A patch of exposed leucines and isoleucines, bordered by polar and charged loops, poses a double problem: a binder must cover the hydrocarbon while accommodating groups that are otherwise content in water. Here the patch belongs to a bacterial cyclic nucleotide-binding domain-containing protein, and the binder is a 68-residue, three-helix miniprotein. All structures and binding effects described are computed, and none is measured.

Target sequence: MLSVRKILILKKVPLFKDMTADALSILSSIAEEKVFGKSNQVFEKGDQGSSLYIIIDGSIRIHDAYDVQKASKTLAILKEGDFFGELSILGNESRSASATAVDDSVLLEIGQEPFHRMLMENFDLSKNLISTLADRIRQLTNKLQD

Starting binder: SRARRLAARVLASLQRQIQPVVRRARPDSPVGIQAREIARFLESPRGSRVPTMLATGVFRNEERRAAQ

This is the structural model for those sequences.
């Protein structure tokens, strides 16, 4: 994928809101395109995570471990502009869930170490990540009331 | 020192917010699974560094704006 196209796509991702052109350029240089066919697994619960992923086309189902004898439980359906896998690489933990393509999907993959460096160097990225975590906690709290 | 104090407050705030969800949600529910992931992240060595790094960046930004 051409660097200019990666930059334009990354600009639209909420996690990268307000980042400078220079920061987006660096981000595009470290991001790798990955293609997953319908029903292909991106990673499995328990895997040692080393990357986060951004969905640029298609959709990804986050679910617990697949077991033919037990229906796997869907935790979320993620779409274009969403990201996942960040908590395991930020926390140095195994994947807490599985990720599987619902449709043919194109993702951008960002490695753990480059992402940590971007966090240290870019206030807006750090702010957006904190906001995302706060929003997720708020959403989970609201669902608990249900 | 200011950055460290801010980082501690941010981390403590997120931990306080997630704990009621962890306590009340069924462990095998979608809410429970996701809440425990966040809680583990906030408690991990690398996870606790991320709030610290973010708070340090916020503090530097505030200093720059105040100094103009």
């Amino acid at each position: 994928m051409l660097s200019v196209r990666k930059i334009l796509i990354l600009k639209k991702v909420p996690l990268f809101k307000d980042m400078t052109a220079d920061a987006l350029s660096i981000l595009s240089s470290i991001a790798e395109e990955k293609v997953f066919g319908k029903s292909n697994q991106v990673f499995e619960k328990g895997d040692q995570g080393s990357s986060l992923y951004i969905i640029i086309d298609g959709s990804i189902r986050i679910h617990d471990a697949y077991d033919v004898q037990k229906a796997s439980k869907t935790l979320a359906i993620l779409k274009e502009g969403d990201f996942f896998g960040e908590l395991s690489i930020l926390g140095n933990e195994s994947r807490s869930a599985s990720a599987t393509a619902v449709d043919d999907s194109v993702l951008l993959e960002i490695g753990q170490e480059p992402f940590h460096r971007m966090l240290m160097e870019n206030f807006d990225l750090s702010k957006n990540l904190i906001s995302t975590l706060a929003d997720r906690i708020r959403q989970l709290t609201n669902k608990l009331q249900d | 020192s200011r950055a460290r104090r801010l980082a501690a407050r941010v981390l403590a705030s997120l931990q306080r917010q997630i704990q009621p969800v962890v306590r009340r949600a069924r462990p095998d529910s979608p809410v429970g699974i996701q809440a425990r992931e966040i809680a583990r992240f906030l408690e991990s060595p690398r996870g606790s560094r991320v709030p610290t790094m973010l708070a340090t960046g916020v503090f530097r930004n505030e200093e720059r704006r105040a100094a103009q």

Mutations are always in the binder. Each step modifies the current lead, initially the starting design.

The first step, V31I/R40K, alters two residues of helix 2: V31 rests against target L140 and K143, and R40 forms a salt bridge with target E93. The bottom line is that predicted binding is essentially unaffected, and the lead stays. I31 keeps the same neighbors and K40 keeps the bridge, as might be expected when each preserves its chemical character.

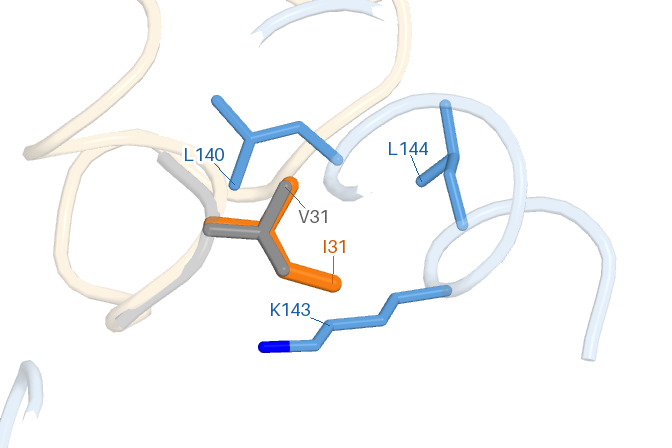
V31I beside target L140, K143 and L144, with the old side chain gray, the new one orange and target residues blue. In every panel, a dashed line is a polar contact in that particular model; some don't hold up in repeat predictions, and the text doesn't count them.

V31Y/E37L changes the same valine along with E37, which lies against target L87 and hydrogen-bonds to target S96. When the pair is introduced, predicted binding declines sharply, and it is discarded. The binder shifts, losing its backbone hydrogen bond from D28 to target K73. Y31 retains the valine's partners, while L37 touches target L87, G91 and E93 but cannot hydrogen-bond to the serine. Either that loss or the tyrosine's bulk could be responsible.

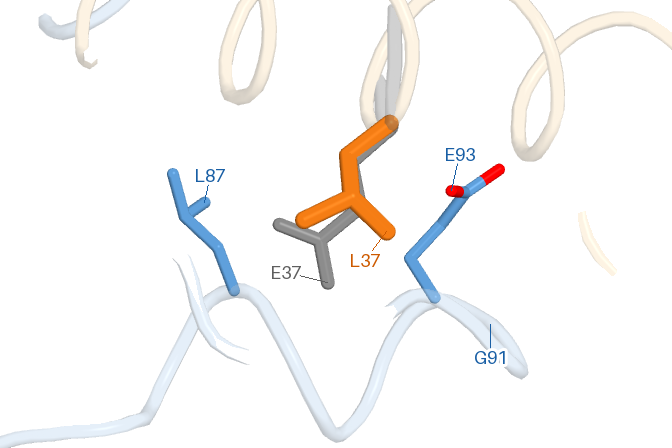
E37L with target L87, G91 and E93, the old binder superimposed on the new pose.

A35V/R40H replaces a helix 2 alanine that only grazes target L140, and the arginine paired with target E93. The predicted affinity roughly equals that of the current lead, which is retained. V35 remains peripheral and H40 scarcely reaches E93, suggesting that the salt bridge contributes little, perhaps because water competes for both charges.

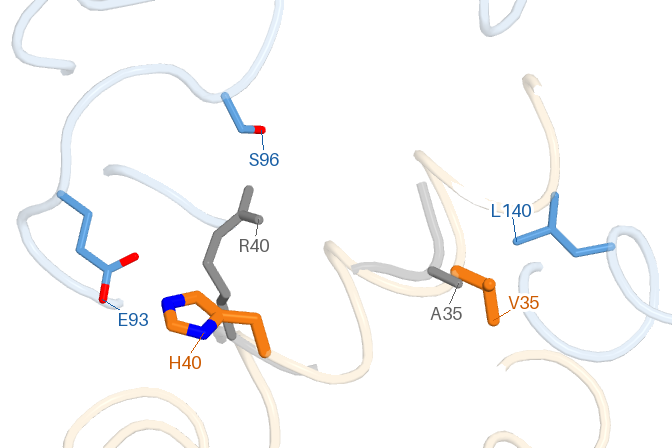
R40H and A35V with target E93, S96 and L140.

Q34Y/R40K revisits that arginine and changes Q34, which leans on target L140 from helix 2. With these mutations, predicted affinity falls steeply, and neither is kept. Y34 still touches L140, while K40 drifts from target E93. Since lysine and histidine were both tolerated at position 40, suspicion falls on the tyrosine, although the contacts show no clear fault.

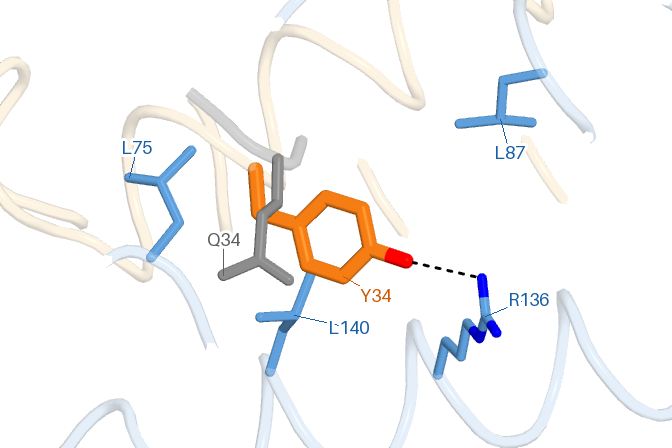
Q34Y among target L75, L87, R136 and L140.

In I18M/A25E, the original residues are a helix 1 isoleucine set against target I137 and a loop alanine at the fringe of target L144. Predicted engagement of the target wanes drastically, and the variant is dropped. No reliable bound arrangement emerges. Flexible methionine may fit less snugly than isoleucine, or a charge may be unwelcome beside the leucine.

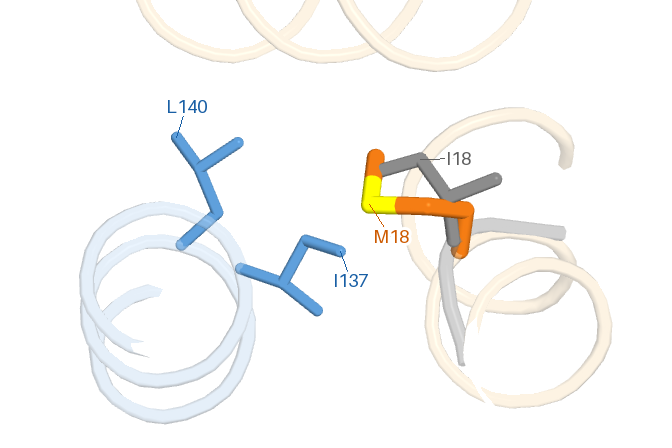
I18M with target I137 and L140.

P30Q/G47H replaces a proline early in helix 2, lying on target K73 and L75, and a helix 3 glycine that brushes target L90 and G91. Benchmarked against the current lead, it ranks far lower for predicted binding and is set aside. Q30 touches L75 and hydrogen-bonds to its backbone, but H47 finds no stable partner, and binder R46 leaves target G91 and N92. Proline and glycine both have unusual backbone preferences, so losing either might disturb the local shape.

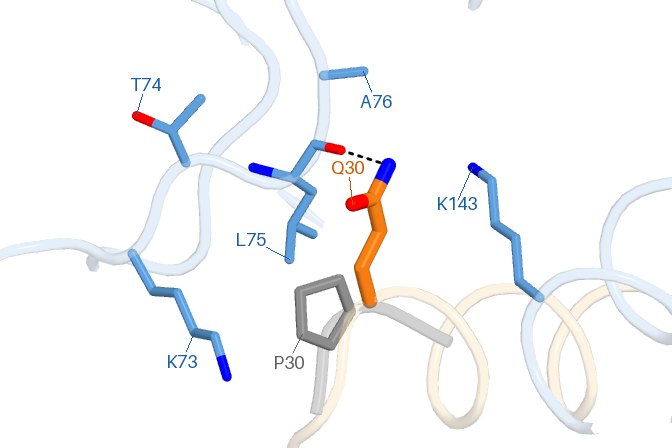
P30Q with target K73, T74, L75, A76 and K143.

A25L/E37T returns to the alanine near target L144 and the glutamate bonded to target S96. The bottom line is much poorer predicted binding, so the lead is unchanged. The complex cannot be modelled with confidence. Threonine may be too short to replace the glutamate, but both positions have already figured in unfavorable pairs, and the blame cannot be divided.

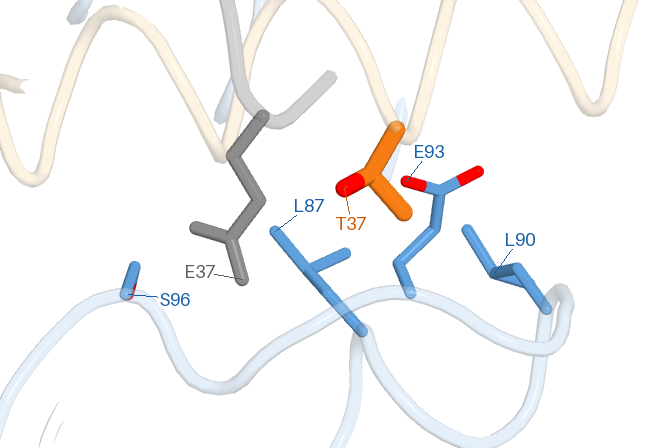
E37T with target L87, L90, E93 and S96.

S48A/N61D concerns helix 3, where S48 has no persistent target contact and N61 just reaches target F123. When these mutations enter the current lead, predicted binding improves, and the variant takes its place. Neither new residue holds a steady contact in this model, so the interface does not explain the gain. Alanine's preference for helices may help organize the binder.

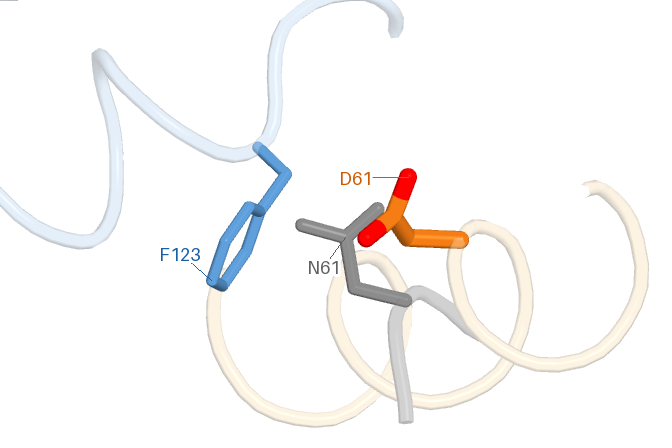
N61D near target F123.

V21I/E43F enlarges a helix 1 valine that meets target L140, T141 and L144, and replaces a helix 2 glutamate with no regular target partner. The predicted affinity exceeds that of the current lead, and both mutations are carried forward. I21 reaches target I137 alongside L140 and T141, while F43 stays off the interface. Fuller hydrophobic packing is plausible, but an indirect effect of F43 is equally possible.

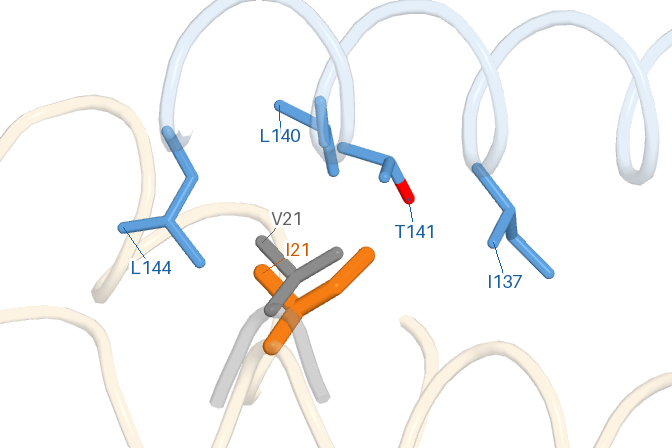
V21I against target I137, L140, T141 and L144.

I33K/F41I alters two hydrophobic residues of helix 2: I33 covers target L75, and F41 nestles against target L87, L90 and G91. With the pair introduced, predicted affinity plunges, and the lead stands. No trustworthy pose is found. Isoleucine probably cannot fill the space of the aromatic ring, though the accompanying lysine prevents a firm attribution.

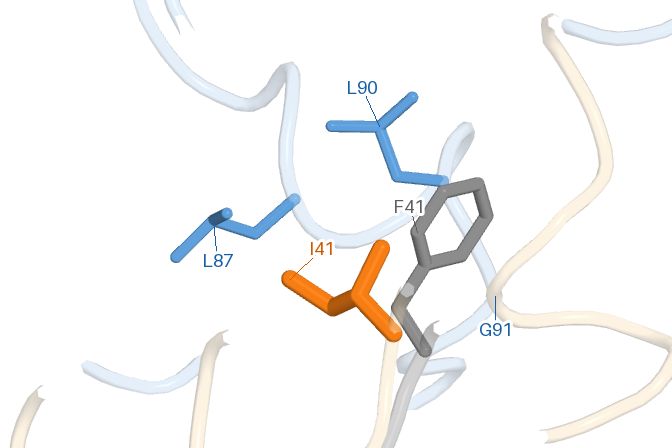
F41I with target L87, L90 and G91.

P20A/V31I/P51F/M53E spans all three helices. P20 has no lasting target contact, V31 touches target L140 and K143, P51 touches target I130, and M53 touches target L119. Predicted engagement intensifies, making this variant the current lead. I31 adds target L144, and F51 bridges target I130 and L133. A20 and E53 lie off the interface, with binder L54 now meeting L119. The aromatic packing may help, as may removing two prolines from helices, but no mutation is tested alone.

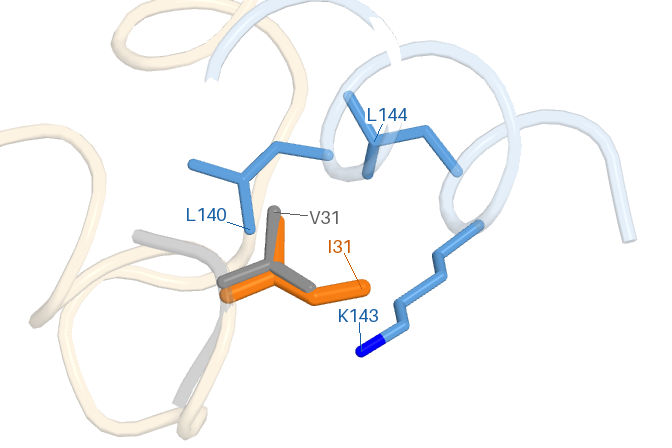
V31I with target L140, K143 and L144.

I21V/I33R shortens the isoleucine touching target I137, L140, T141 and L144, and replaces the one on target L75. Against the current lead, it ranks about equally for predicted binding and is not adopted. V21 loses I137. R33 still lies on L75 and forms a salt bridge with target D64, but also approaches the like charge of target K45. Unless these effects cancel, the extra carbon at position 21 matters little. Tolerance of arginine also points toward F41I as the likelier liability in I33K/F41I.

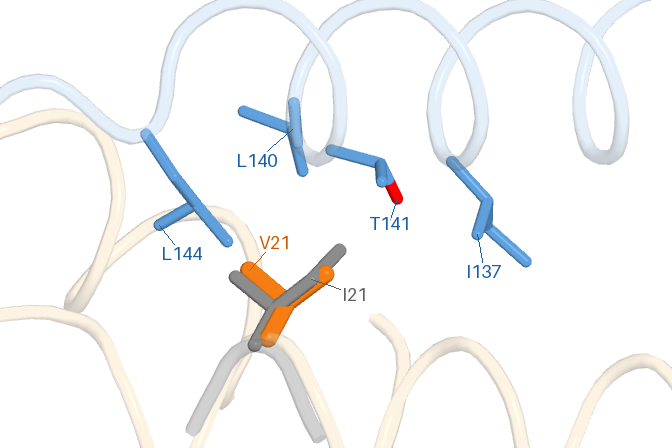
I21V with target I137, L140, T141 and L144.

D28G/R64Q changes a loop aspartate that holds target K73 through both a backbone hydrogen bond and a salt bridge, plus a helix 3 arginine skimming target F123. The bottom line is little change in predicted binding, and the lead remains. Q64 makes no steady contact. G28 gives up the salt bridge but preserves the backbone bond, which suggests that the charge is dispensable.

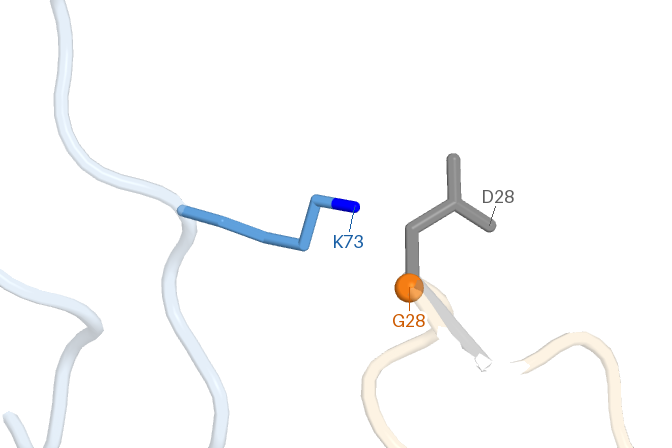
D28G beside target K73.

R46E/E62L acts on helix 3. R46 hydrogen-bonds to the backbone of target L90 and lies along target G91 and N92, while E62 only skirts target K127. When the pair is introduced, predicted binding holds steady, and it is not retained. E46 keeps only G91, L62 has no stable contact, and binder R65 gains a salt bridge to target D124. These peripheral polar interactions may be weak or interchangeable.

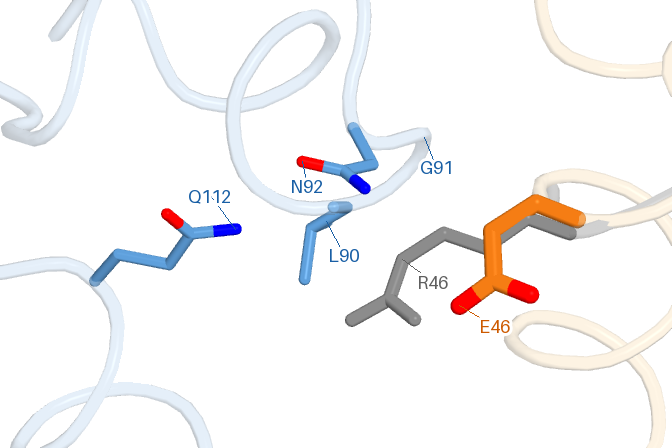
R46E with target L90, G91, N92 and Q112.

R24Y/I33V replaces the helix 1 arginine resting on target L144 and the isoleucine on target L75. The predicted affinity about matches that of the current lead, which continues. V33 still covers L75. Y24 hardly touches L144, and binder I21 and I31 also lose that leucine, so covering it appears to be optional.

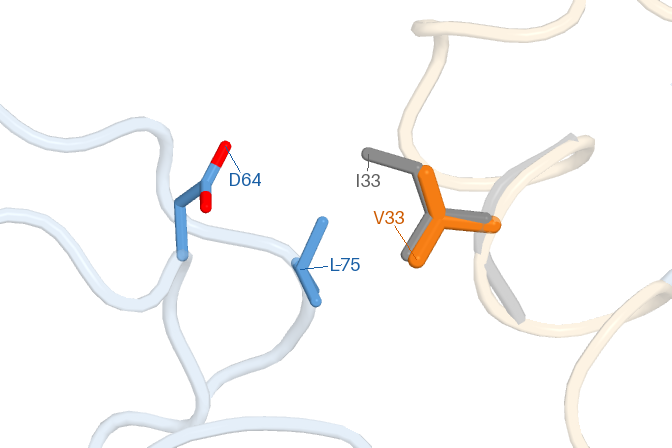
I33V with target D64 and L75.

E37K/E62K reverses two charges, at the glutamate touching target L87 and S96 and at the one near target K127. With both reversed, predicted affinity falls markedly, and the variant is rejected. K37 touches target L87 and E93, exchanging the S96 hydrogen bond for one to the backbone of target S94. K62 finds no steady partner. Because position 62 tolerated leucine, and every variant lacking E37 fares badly, loss of the serine interaction is the likelier cause.

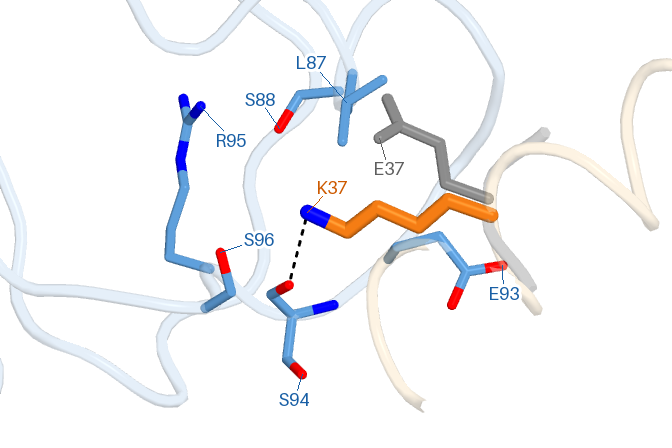
E37K with target L87, E93, S94 and S96, the old binder superimposed on the new pose.

R40H/R65N removes the arginine bridging to target E93 and a helix 3 arginine at the edge of target D124. Predicted engagement persists largely unchanged, and the lead is kept. H40 touches E93 without a salt bridge, and N65 has no regular contact, again suggesting that this ion pair is expendable.

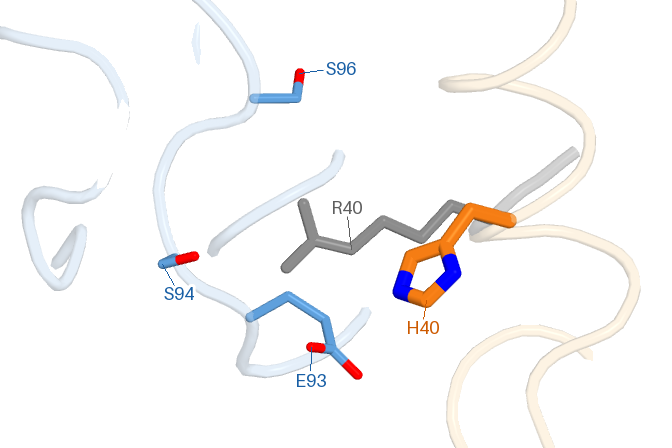
R40H with target E93, S94 and S96.

The best design overall is the lead produced by P20A/V31I/P51F/M53E, which also carries S48A/N61D and V21I/E43F. It has a confidently modelled interface and is predicted to bind far better than the starting design.

Final binder: SRARRLAARVLASLQRQIQAIVRRARPDSPIGIQAREIARFLFSPRGARVFTELATGVFRDEERRAAQ

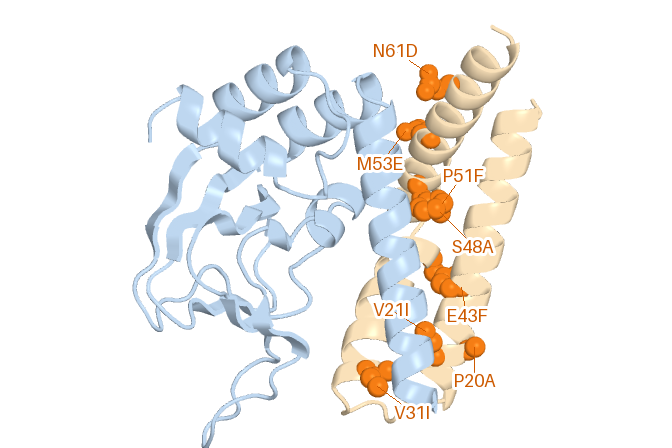
The final complex, with the target pale blue, the binder pale orange and side chains that differ from the start as orange spheres.

The predictions favor a continuous hydrophobic face on the binder. L14, I18, I21, I31 and I38 cover the target helix running from L133 to L144, with valine also acceptable at positions 21 and 31. Aromatic F41 meets target L87, L90, G91 and L133, while F51 meets target I130 and L133, and L54 meets target L119 and M120.

Among polar contacts, the predictions most consistently favor a glutamate at binder position 37, hydrogen-bonded to target S96. The salt bridges from binder positions 28 and 40 appear optional, and positions 24, 33 and 46 accept varied chemistry. The changes to avoid are replacing E37, shrinking F41 and placing tyrosine at 31 or 34, with caution also warranted at I18, A25, P30 and G47. Each of these warnings rests on paired mutations, so it identifies a likely liability rather than an isolated cause.